# Reshaping a nanobody against a DUF2004 protein

The target was a DUF2004 domain-containing protein from Bacteroidaceae.

Target sequence: MKTQVTHLGMIDSENRQQSYGARIQLDGKEVYVDLNFYTLRPDASGWAEVYEDYITHLAEHRRTVETALRRDFEKGGIVRKYIDCHLKELPSSILEKMLAPAPPSLSPEERLLSLLSLKRIGLYPGDDAYAVWDYTPGWQYTDQLIVGNTDEAGKLEYVSWES

Starting nanobody: QVQLQESGGGLVQAGGSLRLSCAASGYIPGLHFMGWYRQAPGKEREFVAAIIFDDRTEYADSVKGRFTISRDNAKNTVYLQMNSLKPEDTAVYYCAAKVFGKRVKKYWGQGTQVTVSS

Here is the predicted structure of the unmutated complex.
Amino acid sequence: MKTQVTHLGMIDSENRQQSYGARIQLDGKEVYVDLNFYTLRPDASGWAEVYEDYITHLAEHRRTVETALRRDFEKGGIVRKYIDCHLKELPSSILEKMLAPAPPSLSPEERLLSLLSLKRIGLYPGDDAYAVWDYTPGWQYTDQLIVGNTDEAGKLEYVSWES
Amino acid sequence: QVQLQESGGGLVQAGGSLRLSCAASGYIPGLHFMGWYRQAPGKEREFVAAIIFDDRTEYADSVKGRFTISRDNAKNTVYLQMNSLKPEDTAVYYCAAKVFGKRVKKYWGQGTQVTVSS
Repeated sequence: MKTQVTHLGMIDSENRQQSYGARIQLDGKEVYVDLNFYTLRPDASGWAEVYEDYITHLAEHRRTVETALRRDFEKGGIVRKYIDCHLKELPSSILEKMLAPAPPSLSPEERLLSLLSLKRIGLYPGDDAYAVWDYTPGWQYTDQLIVGNTDEAGKLEYVSWES
Repeated sequence: QVQLQESGGGLVQAGGSLRLSCAASGYIPGLHFMGWYRQAPGKEREFVAAIIFDDRTEYADSVKGRFTISRDNAKNTVYLQMNSLKPEDTAVYYCAAKVFGKRVKKYWGQGTQVTVSS
């Protein structure tokens, strides 16, 4: 059965090998959204309604995720460790360039935190952590990600550092 | 498991051109990043260029305007056209791929030498 969904067009959820994705605008920024059926049972129903509800509330979910990233940073969690590692380990010339867009009046840590940019939202119907929200300051500076993981309702489940 | 095969390296005079190729084996769902890094002797591996999420391209500042990345999706192959080569472009060039799943997995080729003589 093929189903039409917002942004991604016609979806065949039974074709587990096909990747479905598109660039969208979210709060004025380009983000890649992809939909993946690896973990969905064959013959499962109801995934499209969950998808549409999630997509309808992306801006709200983004705020939830980004609030959680800041809270994790303030508590000395994985976001703080990610930031401290990059400030310590990257060459000065790369750091200067990476940090340049952020106000110099901020501490380096606050500058890098402000530069974590959402690049991708991956959706996984049937998975217990429905969505992954991938952040980086830029592919040219680092291949490591901060990831927010949410359920189907956009509730933050955990933050992870993916390398 | 992704296997990457680079080709196209070699020796070239300053101002010359080379074209690198990198082919990924098989059909790979989630293969949304293919690109190039390079490593000169005694230096850290650095980003050069990538195609990300369909047709979005990114370049290191040091190569903008001289290098062009392109992709043949039917062949899972990316190309790096390198023009106006300089001796400082001398390095081993590594193809890189990222497969986007619940976790992003990174794969490297074995590298191809580019040497730019002055």

Nothing was measured in a lab: every structure and every outcome below was a computer prediction.

## Mutant 1: F100V

F100V was predicted to underperform the starting design. In the binder's CDR3 loop, Phe100 had rested against the target's Arg120 and Trp139. Valine made a backbone hydrogen bond to Arg120 but lost both packing contacts, probably because it was too short to reach.

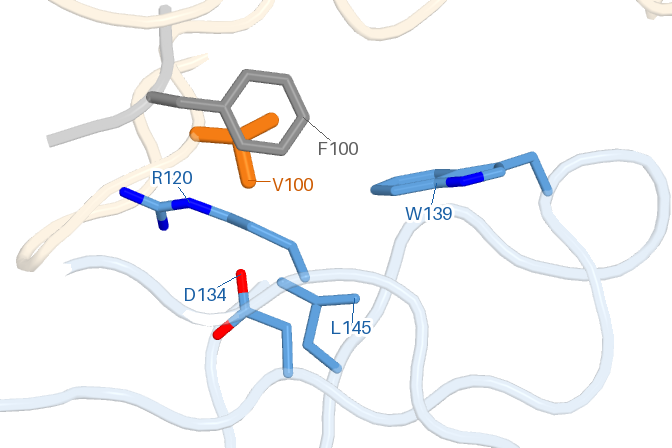
F100V, with the old side chain in gray, the new one in orange, and target Arg120, Asp134, Trp139 and Leu145 in blue. Each close-up shows one of several predicted models, with close polar atoms joined by dashes; the text goes by what most predictions agree on, which may be fewer bonds.

## Mutant 2: H32Y

For H32Y, in CDR1, the computed verdict was strongly destabilizing for binding. Histidine had touched target Tyr32, whereas the larger ring settled on target Trp139. Binder Phe100 lost its own contact with that tryptophan, suggesting that the two rings competed for it.

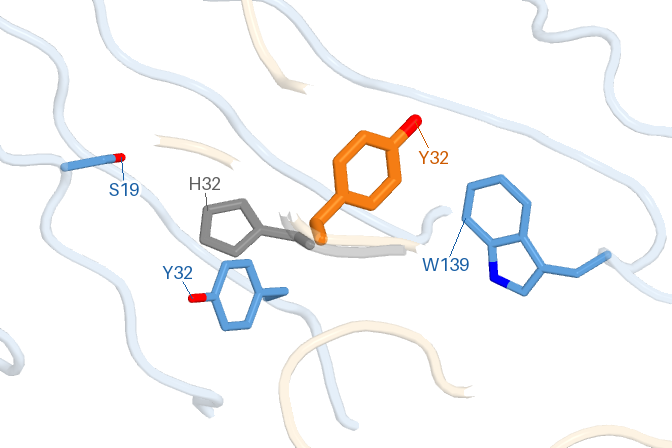
H32Y with target Ser19, Tyr32 and Trp139.

## Mutant 3: F53Q

F53Q left predicted binding about where it was. In CDR2, Phe53 had contacted target Arg23, Tyr32, Arg120 and Trp139, and glutamine kept only Tyr32. New packing by the binder's Leu31 and Glu58 may have compensated. The starting design remained the current lead.

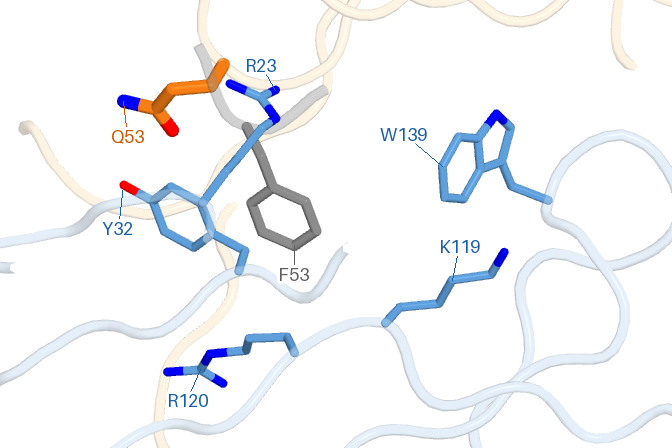
F53Q with target Arg23, Tyr32, Arg120 and Trp139.

## Mutant 4: I52A

With I52A, the modelled binder fell short of the current lead. Ile52 in CDR2 had leaned on target Trp139, while alanine found no lasting partner. Trimming the side chain probably removed useful hydrophobic surface, and neighboring Phe53 also came off target Arg120.

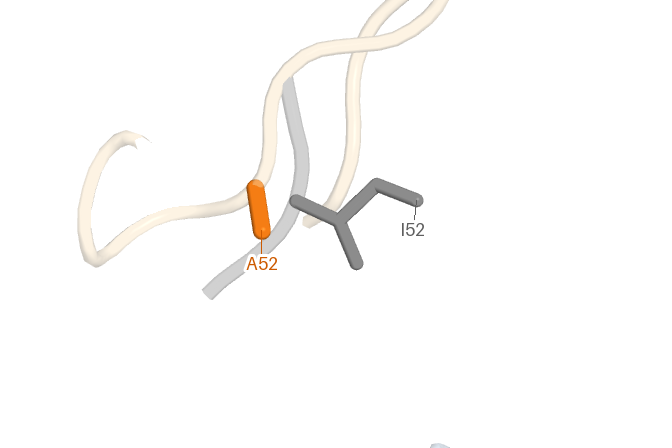
I52A, with the old binder laid onto the new pose.

## Mutant 5: L31S

The prediction for L31S was stabilizing for binding. Leu31 in CDR1 had made no consistent target contact, but serine hydrogen-bonded to target Asp34, plausibly a better neighbor for a small hydroxyl than for a greasy chain. Among other shifts, binder Phe100 gained packing against target Leu145. This mutant became the current lead.

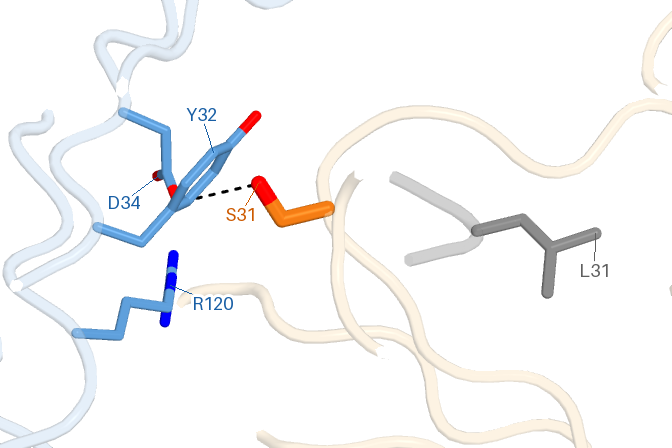
L31S with target Tyr32, Asp34 and Arg120, the old binder overlaid on the new pose.

## Mutant 6: S31D

What S31D did was sharply reduce predicted binding. The hydrogen bond to target Asp34 vanished and nothing replaced it. Aspartate lacks serine's donor hydroxyl, and its negative charge was probably unwelcome beside another carboxylate. Ser31 stayed.

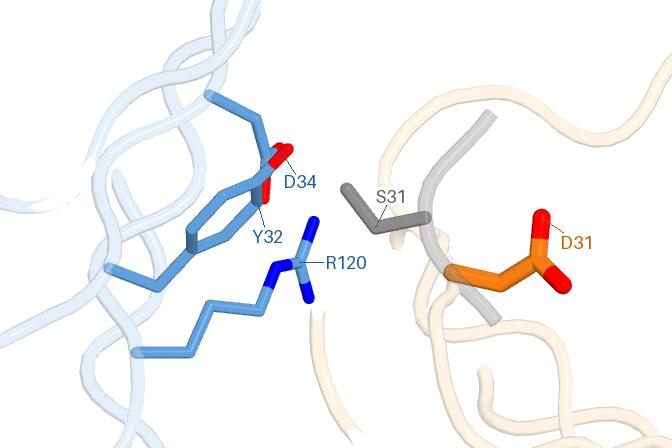
S31D with target Tyr32, Asp34 and Arg120.

## Mutant 7: I52L

I52L was predicted to perform far below the current lead. Leucine still lay against target Trp139, but the backbone hydrogen bond that Ile52 now made to target Arg23 was lost. Isoleucine branches closer to the backbone, which may have helped hold CDR2 in shape.

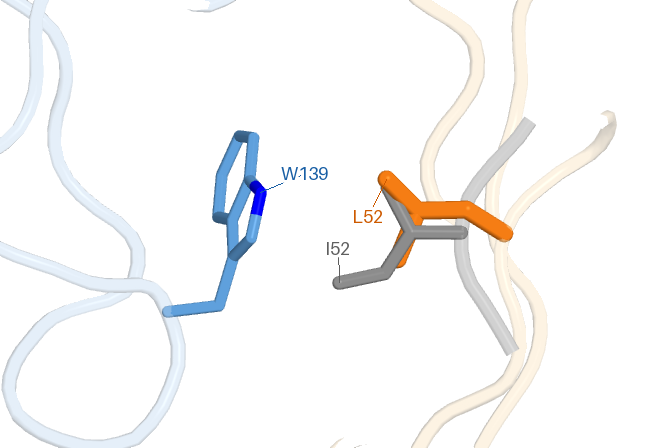
I52L with target Trp139.

## Mutant 8: R56T

R56T came out as strongly destabilizing for modelled binding. Arg56 in CDR2 had formed a salt bridge with target Glu30 and packed against target Arg23, despite the two arginines' like charges. Threonine relieved that repulsion but made no steady contact of its own, which likely explained the drop.

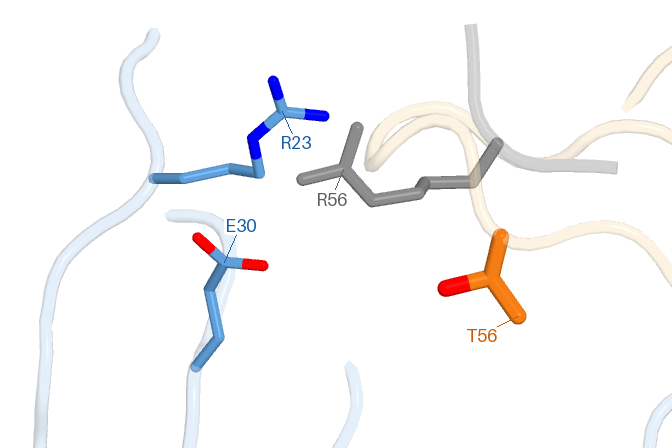
R56T with target Arg23 and Glu30.

## Mutant 9: F100W

F100W cut expected binding steeply. Tryptophan kept the backbone bond to target Arg120 and the packing against Trp139 and Leu145, but no longer packed against Arg120. Binder Phe33 also lost touch with target Trp139. With valine apparently too small and tryptophan too bulky, the site seemed sized for phenylalanine.

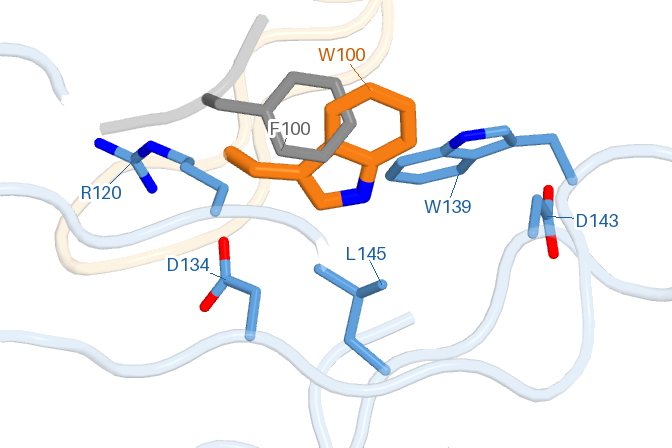
F100W with target Arg120, Trp139 and Leu145.

## Mutant 10: F100N/G101Y/K106F

Carrying F100N/G101Y/K106F, the binder trailed the current lead by a wide predicted margin. These CDR3 positions had supplied Phe100's packing, Gly101's backbone bond to target Tyr124 and Lys106's salt bridge to target Asp143. The mutant could not be placed reliably on the target, so its contacts were unknown and no single change could be blamed.

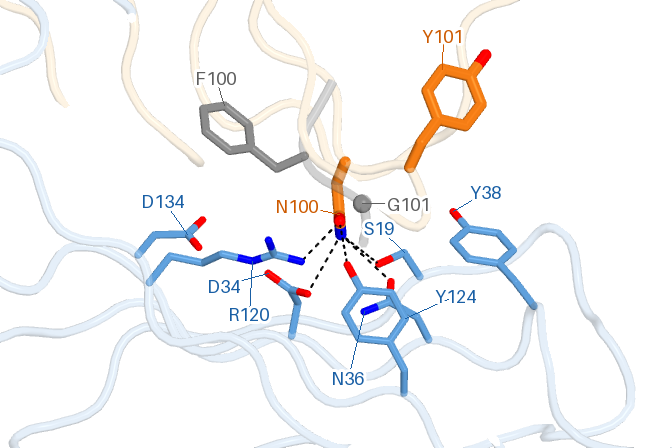
F100N/G101Y with target Asp34, Tyr38, Arg120 and Tyr124.

## Mutant 11: R56E

The computed verdict on R56E was stabilizing for binding. Glutamate gave up the salt bridge to target Glu30 and formed new ones with target Arg23 and Lys119, while binder Glu58 picked up target Gln140. Where threonine had merely removed the charge, reversing it apparently turned repulsion into attraction. R56E joined L31S in the current lead.

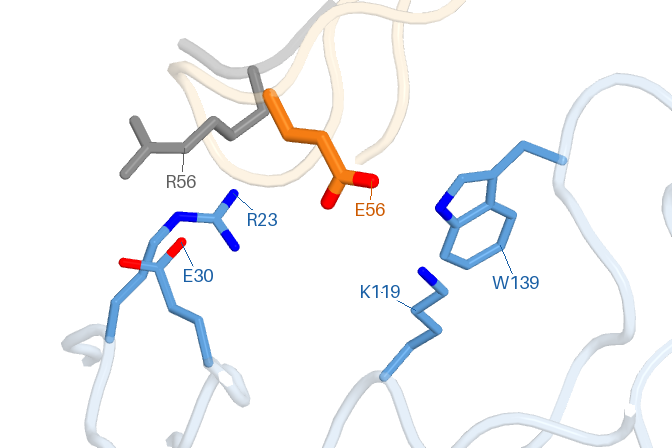
R56E with target Arg23, Glu30 and Lys119.

## Mutant 12: I52Q

The effect of I52Q was to weaken predicted binding greatly. Glutamine only grazed target Trp139 and lost the backbone bond to target Arg23, which also lost its salt bridge with binder Asp55. A flexible polar chain seemed a poor substitute for compact, hydrophobic isoleucine.

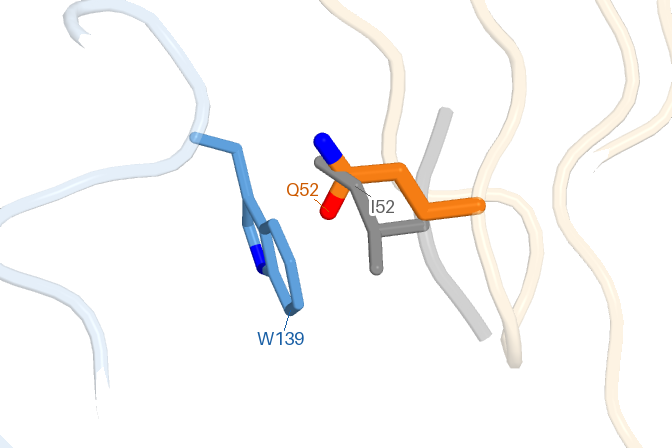
I52Q with target Trp139.

## Mutant 13: G101P

G101P was computed to lag far behind the current lead. The backbone of Gly101 had hydrogen-bonded to target Arg120 and Tyr124, and proline held on to neither. Its rigid ring and missing amide hydrogen probably disrupted this stretch of CDR3. Binder Ser31 and Glu58 lost their hydrogen bonds too.

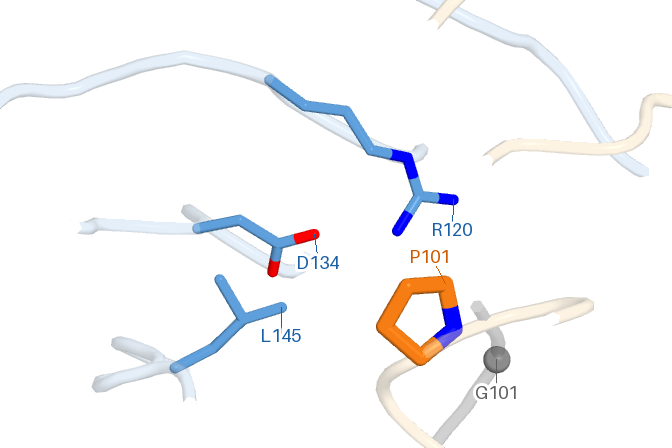
G101P with target Arg120, Asp134 and Leu145, the old binder overlaid on the new pose.

## Mutant 14: G30N/K98R/V104R

Together, G30N/K98R/V104R were predicted to stabilize binding. In CDR1, Gly30 had only brushed target Tyr32, whereas asparagine hydrogen-bonded to target Ser19. In CDR3, Arg98 kept lysine's contacts with target Asp143. Val104 had skimmed target Leu145 and Glu162, and arginine formed a salt bridge with the latter.

Both new polar links may have helped, but no change was tested alone. All three were carried forward.

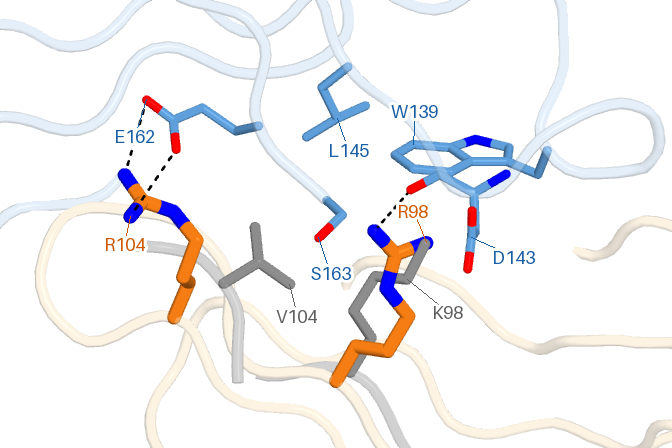
K98R/V104R with target Asp143, Leu145 and Glu162.

## Mutant 15: R103P

What R103P did was boost predicted binding. Arg103 in CDR3 had rested on target Tyr38, and proline made no lasting contact, so its own contacts did not explain the gain. The backbone of binder Phe100, however, gained hydrogen bonds to target Arg120 and Tyr124, hinting that proline set the loop in a favorable shape. The change was kept.

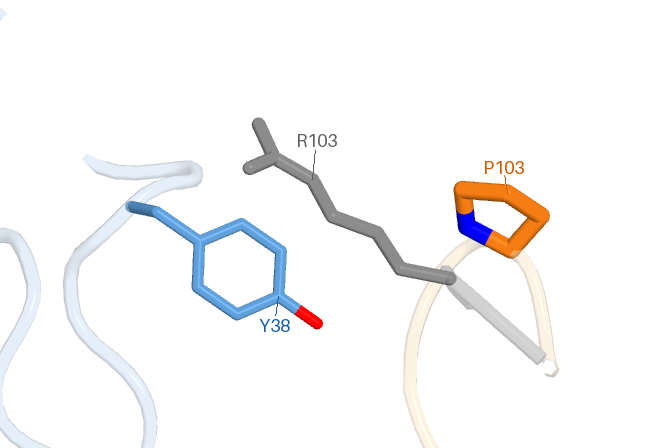
R103P with target Tyr38.

## The final design

The best design overall was mutant 15, carrying G30N/L31S/R56E/K98R/R103P/V104R. It was predicted to bind far better than the start, with a confidently modelled interface.

Final sequence: QVQLQESGGGLVQAGGSLRLSCAASGYIPNSHFMGWYRQAPGKEREFVAAIIFDDETEYADSVKGRFTISRDNAKNTVYLQMNSLKPEDTAVYYCAARVFGKPRKKYWGQGTQVTVSS

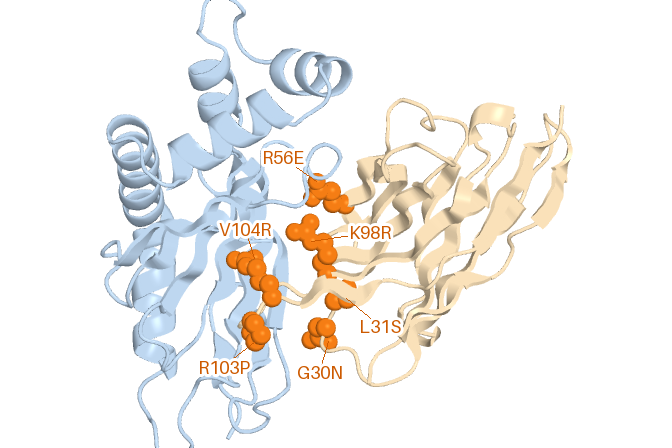
The final complex, with the target in pale blue, the binder in pale orange and the changed side chains as orange spheres.

## What this target wants from a binder

The predictions favored a closely fitted hydrophobic center, with binder Ile52 against target Trp139 and binder Phe100 against both Trp139 and Arg120. Binder Phe53 shared that surface but tolerated glutamine.

Around this center, they favored complementary charges. In CDR2, acidic Asp55 and Glu56 faced target Arg23, while framework Asp61 met target Lys97. In CDR3, basic Lys102 paired with target Asp127, Arg104 with target Asp134 and Glu162, and Lys106 with target Asp143. That loop did best with glycine at 101 and proline at 103. Serine was preferred at binder position 31, although its bond to target Asp34 was not among the final contacts.

The binder changes to avoid, by these predictions, were replacing Ile52 even with leucine, shrinking or enlarging Phe100, and placing aspartate at 31, tyrosine at 32, threonine at 56 or proline at 101.